User: The target is the LicB_2 protein from Weissella: MAEKTIMLACAAGMSTSMLVKKMQDAAKAAGKDYEIFATSTSDVDEKLASSNKPDVVLLGPQVSYMKKEIQAKTDAAGVPLDVINMMDYGMMKGDNVLKTAEALIS

The starting design is a 68-residue minibinder: SNKLLERFMFYAIKALDQALMKEKNIDLAKKIKEEFREFFKKNFPPEYLKYLEKNDKIFDELIELAEQ

Predicted starting complex, target first:
């Protein structure tokens, strides 16, 4: 069972899978036991109600227009939300994205 | 000051993603890479070359994954 669970809400794609992998690598290098995964924005309600409820949600920049809608759901669940920085996504800075998630959990 | 760079880096990756995921077209992906390189060289000053080099590495990694 992971110490914390970090969920990305994005469109599916090879770039999102690579970003998740880079975040997982950064967590492992830092000795952190995190569960990190991506899901569709349409599945956010289901994941927030599940036994694998995330401790933080990060929106992909390509779906940032949904921020208000997703924020209402995460607020109701008591889960913090932020949008992934475009530069961090575009440059696959998994360590920076992980730091963003960690700052929100604290 | 970095907003154009941020948008370029993000949309470059998304264009490659579409070519690789939806069309599974490696040749198109390589053409997209070269077009983005040419655009970058024309529109960004030479001190930004480090960002182009990182972008090239990311593009190559994505293409390699798609070829597997």

Where do the two meet?

Reply: All structures and outcomes here are computed predictions, and no binding has been measured. The target's site is rich in methionine. One part comprises loop residues A12 and G13 and the helix carrying M14, S15, M18 and K22. The other includes P61, Q62, M86, M87 and the stretch from Y89 to K93. The binder lays helices 1 and 3 across this surface. Each variant is compared with the baseline, the best design up to that point.

User: What comes of E34K, N55Q and L65M? Binder E34, in helix 2, has no steady target contact. In helix 3, N55 grazes target M91, and L65 grazes target M14 and M18.

Reply: The combination is computed to be favorable and becomes the baseline. K34 stays clear of the target and Q55 still only grazes it, but M65 packs against target M14 and M18, while binder Y51 gains contact with target M91. Fuller nonpolar packing may explain the gain, though no substitution can be credited alone.

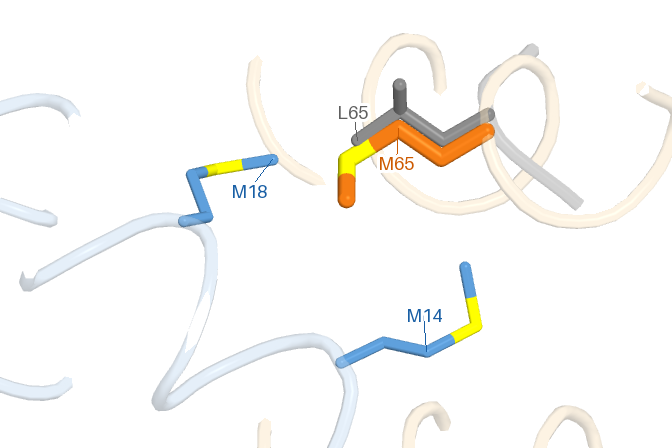
Binder L65M beside target M14 and M18, with the old side chain gray, the new one orange and target residues blue. These views use one predicted model apiece and draw its polar contacts as dashes; the discussion ignores those that don't recur across predictions.

User: How about F10W with Y51D? F10, in helix 1, sits against target P61, Q62, M86 and Y89, and Y51, in helix 3, rests on target M87 and M91.

Reply: This pair is computed to be strongly unfavorable. W10 keeps the same neighbors, but D51 leaves target M87 and only brushes M91. A short, charged side chain is probably a poor cover for methionines, and the larger ring at position 10 may also fit less well.

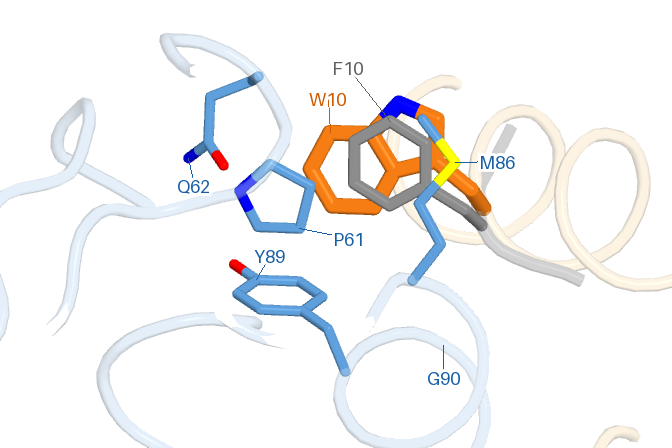
Binder F10W among target P61, Q62, M86, Y89 and G90.

User: And E6N with D17N, both in helix 1? E6 lies on target M87. D17 touches target G13, M14 and S15, hydrogen bonding to the backbone of the latter two and to the S15 side chain.

Reply: The effect is computed to be very unfavorable. N6 still touches target M87. N17 retains the backbone bonds but loses the bond to the target's S15 side chain and the packing on G13 and M14. Aspartate's negative charge likely suits this spot at the start of a target helix better than a neutral amide does, although E6N may contribute.

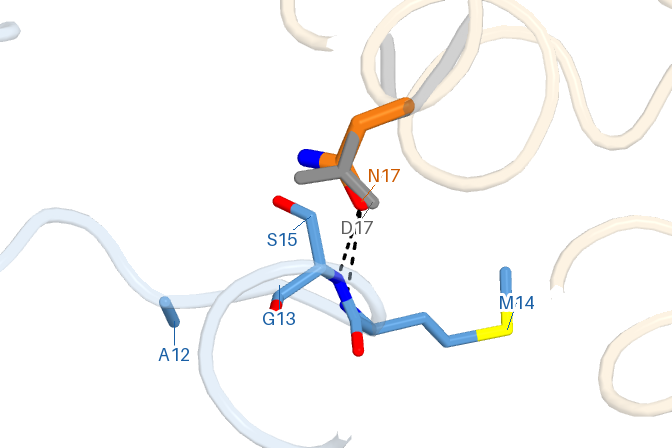
Binder D17N next to target A12, G13, M14 and S15.

User: What do M9L and Y11R do in helix 1? M9 packs against target M87 and M91, while Y11 just reaches target M86.

Reply: They are computed to be roughly neutral, so the baseline stays. L9 holds both methionines, R11 has no steady contact, and binder I13 picks up target M92. Leucine seems a reasonable nonpolar stand-in, and position 11 appears peripheral.

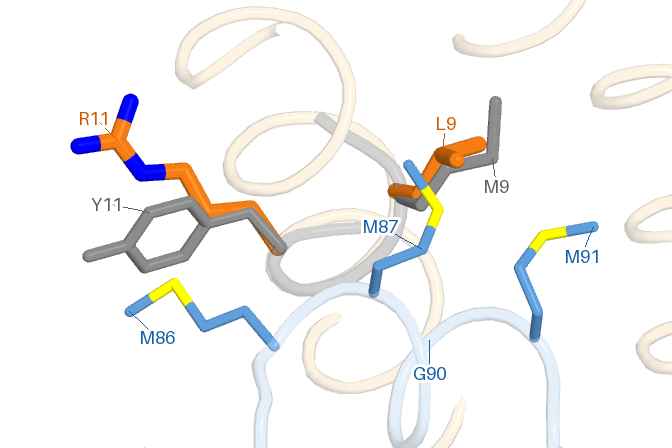
Binder M9L and Y11R with target M86, M87, G90 and M91.

User: Suppose L5A accompanies F10Y. L5, in helix 1, touches target M87, and F10 has its ring against target P61, Q62, M86 and Y89.

Reply: That variant is computed to be unfavorable by a wide margin. Y10 keeps those partners and adds a hydrogen bond to the target's Q62 backbone, but A5 and binder M9 both lose target M87. The new bond may not repay the lost packing or the cost of burying a hydroxyl.

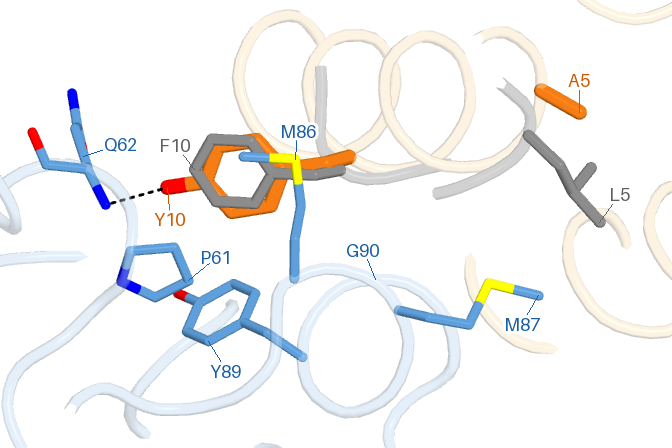
Binder F10Y and L5A near target P61, Q62, M86, M87, Y89 and G90.

User: What about R7Y and D17Y? R7, in helix 1, skims target M86, and D17 hydrogen bonds to target M14 and S15.

Reply: Together they are computed to be highly unfavorable. The binder cannot be placed reliably, so its new contacts are unknown. A bulky tyrosine plausibly cannot reproduce aspartate's compact hydrogen bonding.

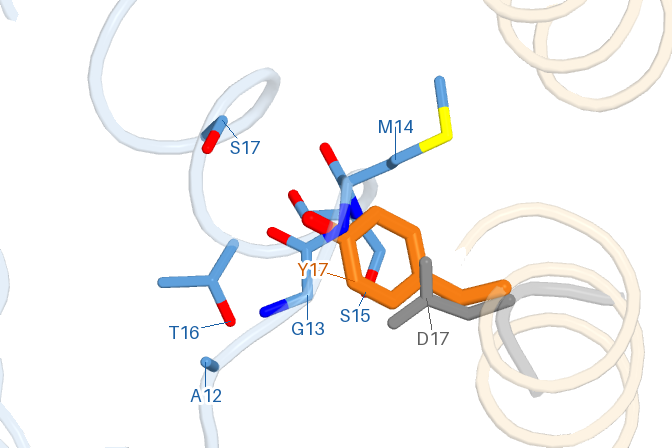
Binder D17Y, laid onto the baseline's pose, with target A12, G13, M14, S15, T16 and S17.

User: How do K14L and M21V fare in helix 1? In the baseline, binder K14 has no steady contact and binder M21 touches target G13.

Reply: These substitutions are computed to be favorable, and both are carried forward. L14 now packs against target Q62, and V21 against target M14. Nonpolar side chains with less flexibility may settle more readily on the surface, though their separate shares are unresolved.

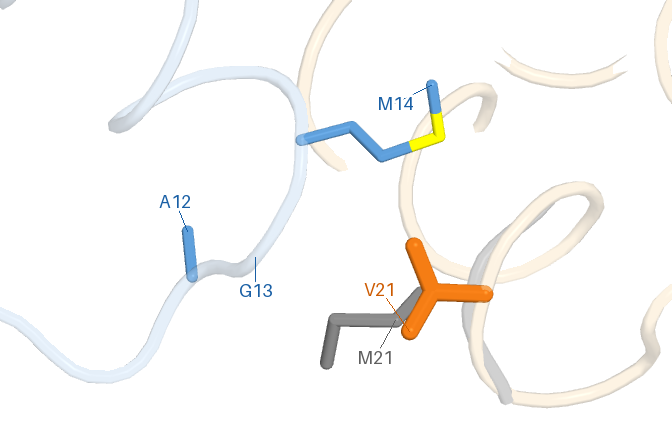
Binder M21V beside target A12, G13 and M14.

User: What follows from V21L, Y51M and E61M? V21 touches target M14, and Y51 covers target M87 and M91. E61, in helix 3, lies on target M18 and forms a salt bridge with target K22.

Reply: The trio is computed to be unfavorable. L21 shifts to target G13, M51 keeps only target M87, and M61 stays on target M18 without the salt bridge. Thinner coverage of target M14 and M91 is one possible cause.

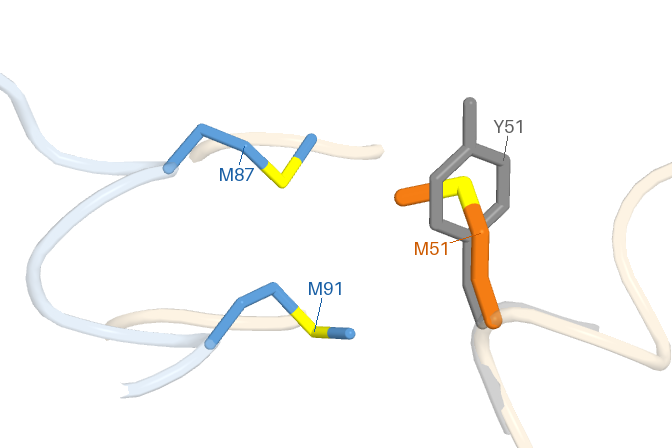
Binder Y51M with target M87 and M91.

User: And L14V with L20F? Binder L14 rests on target Q62, and L20, also in helix 1, on target M14.

Reply: This change is computed to be unfavorable. V14 has no steady contact, and although F20 still meets target M14, binder V21 no longer does. Valine may be too short at position 14, while the new ring may crowd its neighbor.

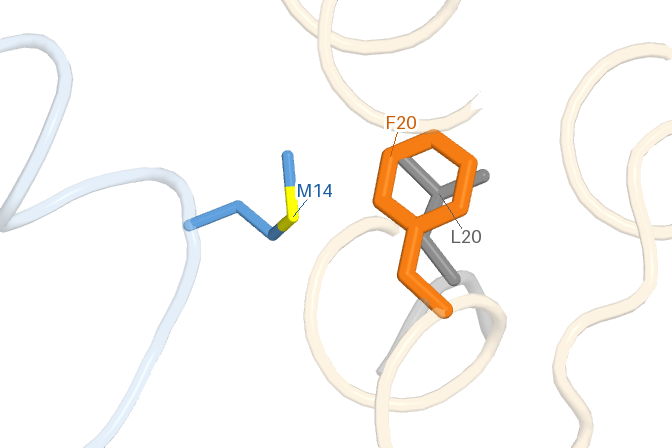
Binder L20F beside target M14.

User: What if F10Y comes with D17I? F10 contacts target P61, Q62, M86 and Y89, and D17 bonds to target M14 and S15.

Reply: The result is computed to be strongly unfavorable, with no trustworthy pose from which to read contacts. Isoleucine's side chain cannot hydrogen bond, which offers a likely explanation, but the tyrosine may also cost something.

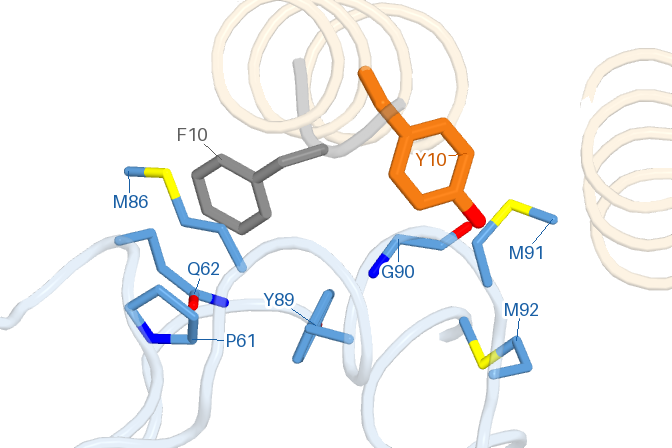
Binder F10Y, laid onto the baseline's pose, with target P61, Q62, M86, Y89, G90, M91 and M92.

User: How does L14P do with E61M? Binder L14 touches target Q62, while E61 touches target M18 and pairs with K22.

Reply: It is computed to be markedly unfavorable. P14 hardly reaches target Q62, and M61 keeps target M18 but not the salt bridge. Binder I13 loses target G90, and binder Y51 loses target M87. Proline lacks the backbone hydrogen that a helix needs, so it probably distorts helix 1.

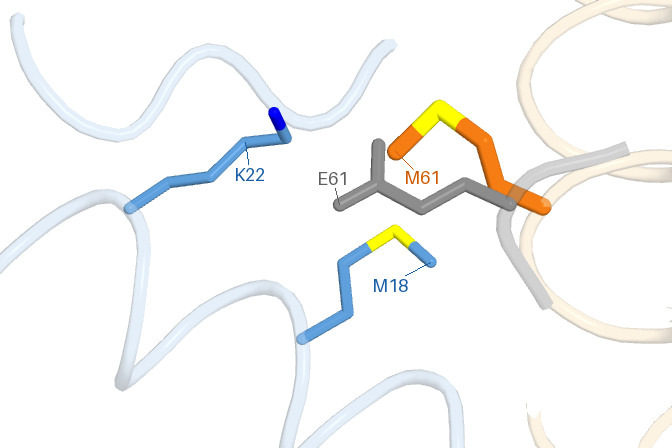
Binder E61M next to target M18 and K22.

User: What about M9Y and E38K? M9 lies on target M87 and M91, and E38, in helix 2, has no steady contact.

Reply: By a large margin, the pair is computed to be unfavorable. K38 stays off the target. Y9 keeps both methionines and adds target G90, but binder Y51 loses its hold on both. The ring at position 9 may be displacing Y51 from their shared patch.

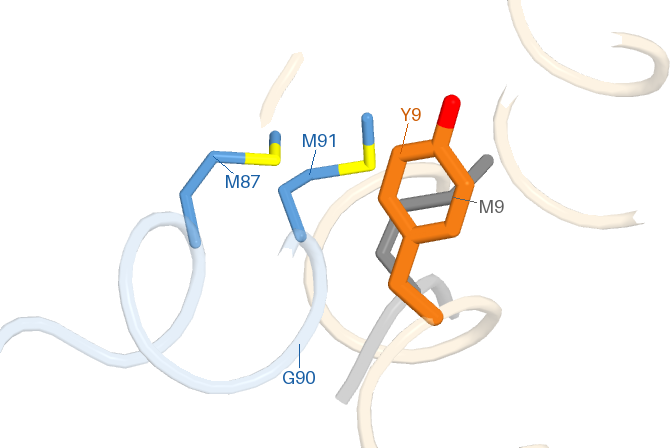
Binder M9Y with target M87, G90 and M91.

User: And D17P with I58M? D17 hydrogen bonds to target M14 and S15, and I58, in helix 3, packs against target M91 and M92.

Reply: This variant is computed to be very unfavorable, and its placement is too uncertain to describe. Proline removes the carboxylate and may bend helix 1, so little can be concluded about I58M itself.

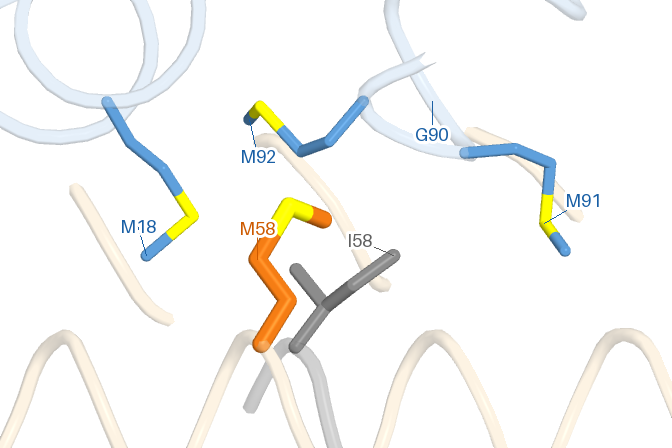
Binder I58M, laid onto the baseline's pose, with target M18, G90, M91 and M92.

User: What happens with Q55E and E61I? Q55 lightly touches target G90 and M91, and E61 meets target M18 and K22.

Reply: They are computed to be highly unfavorable. E55 keeps the same light contacts, and I61 retains target M18 without the salt bridge. Binder K54 also ends up near the like-charged target K93. A new charge beside nonpolar surface and a beta-branched residue in the helix could both hurt, but the contacts do not clearly explain so large a drop.

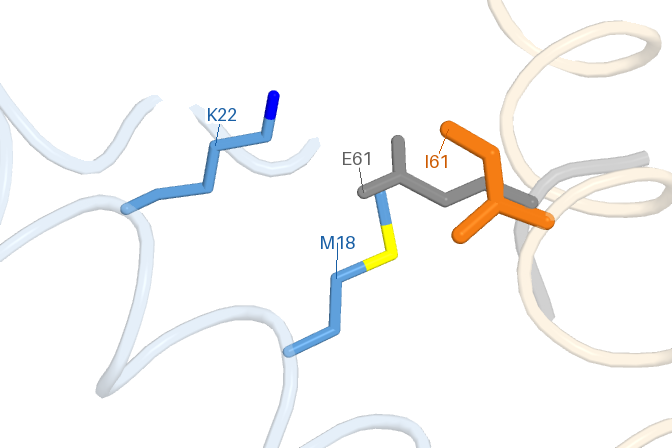
Binder E61I beside target M18 and K22.

User: How about R7K and F10E? R7 grazes target M86, and F10 sits among target P61, Q62, M86 and Y89.

Reply: The outcome is computed to be strongly unfavorable. K7 grazes the same residue. E10 hydrogen bonds to the target's Q62 backbone but packs only on P61, and binder Y51 loses target M87. A carboxylate is probably ill suited to this largely nonpolar recess.

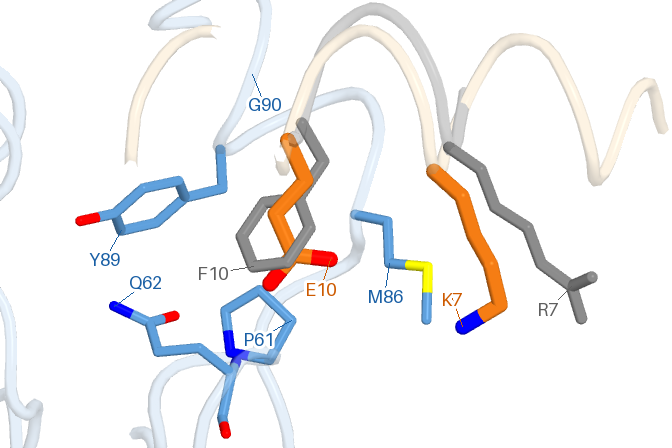
Binder F10E and R7K near target P61, Q62, M86, Y89 and G90.

User: What of K54H with E61M? K54, in helix 3, rests on target M91, and E61 touches target M18 and bridges to K22.

Reply: The pair is computed to make little difference, and the baseline is kept. H54 stays on target M91 and adds a hydrogen bond to its backbone, while M61 keeps only target M18. Either the salt bridge is dispensable or the histidine offsets its loss.

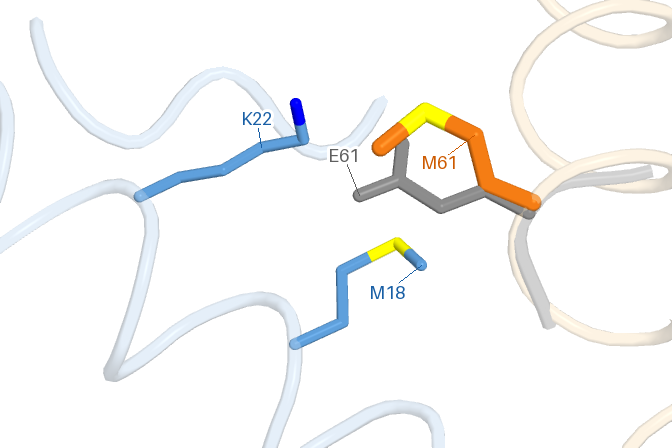
Binder E61M with target M18 and K22.

User: And F10T with Y51W? F10 packs against target P61, Q62, M86 and Y89, and Y51 against target M87 and M91.

Reply: That combination is computed to be severely unfavorable. T10 touches only target M86 and G90, and W51 only target M91. Binder E6 gains a salt bridge to target K93, but binder L5 and M9 leave target M87, and binder V21 leaves target M14. Threonine likely underfills the ring's space, and either substitution could shift the interface.

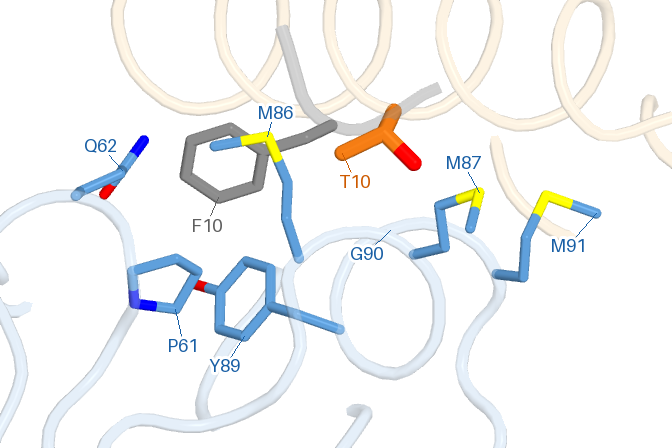
Binder F10T among target P61, Q62, M86, M87, Y89, G90 and M91.

User: What do K54E and M65T give? In the baseline, K54 touches target M91 and M65 touches target M14.

Reply: The two are computed to be favorable and join the baseline. Both keep their contacts, and E54 adds a salt bridge with target K93. Binder Q55 now packs on target M91 and hydrogen bonds to the G90 backbone, while binder I13 gains target Y89. Facing a lysine with an opposite charge is a plausible reason, though M65T may share the credit.

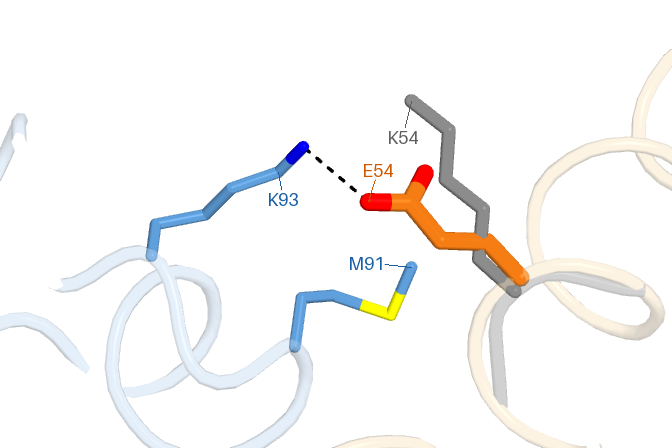
Binder K54E beside target M91 and K93.

User: Which design is best overall?

Reply: It carries K14L, M21V, E34K, K54E, N55Q and L65T relative to the start. It is computed to be far more favorable than the starting design, with a confidently predicted interface. Its sequence is: SNKLLERFMFYAILALDQALVKEKNIDLAKKIKKEFREFFKKNFPPEYLKYLEEQDKIFDELIETAEQ

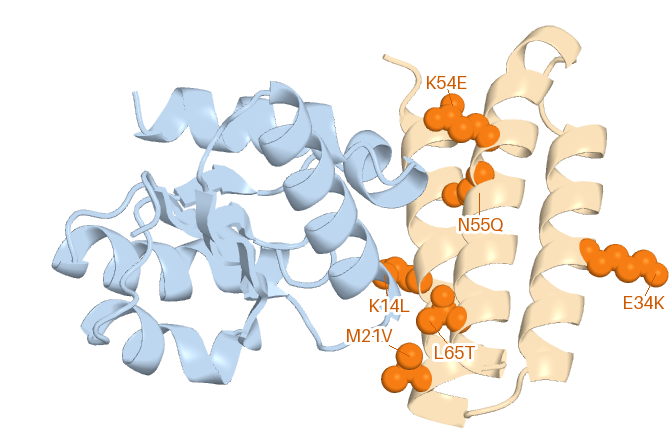
The whole final complex, with the target pale blue, the binder pale orange and side chains that differ from the start as orange spheres.

User: What does this target want from a binder?

Reply: The predictions favor two anchors on binder helix 1: phenylalanine at 10, against target P61, Q62, M86 and Y89, and aspartate at 17, hydrogen bonded to target M14 and S15. Every variant replacing either fares much worse, although each also carries another substitution.

Around these, they favor nonpolar cover for the target's methionines. Binder L5, M9, Y51 and I58 cover the patch of target M87, M91 and M92, while binder L20, V21, L62, T65 and A66 gather around target M14. Leucine appears acceptable at binder position 9, and at 14 it reaches target Q62. On helix 3, the favored design pairs E54 with target K93 and bonds Q55 to the target's G90 backbone. Binder E61 pairs with target K22, though the need for that bridge is less clear.

The predictions argue against proline within helix 1, bulky rings at binder positions 9 and 20, charged side chains on the nonpolar patches, and giving up packing for an extra hydrogen bond.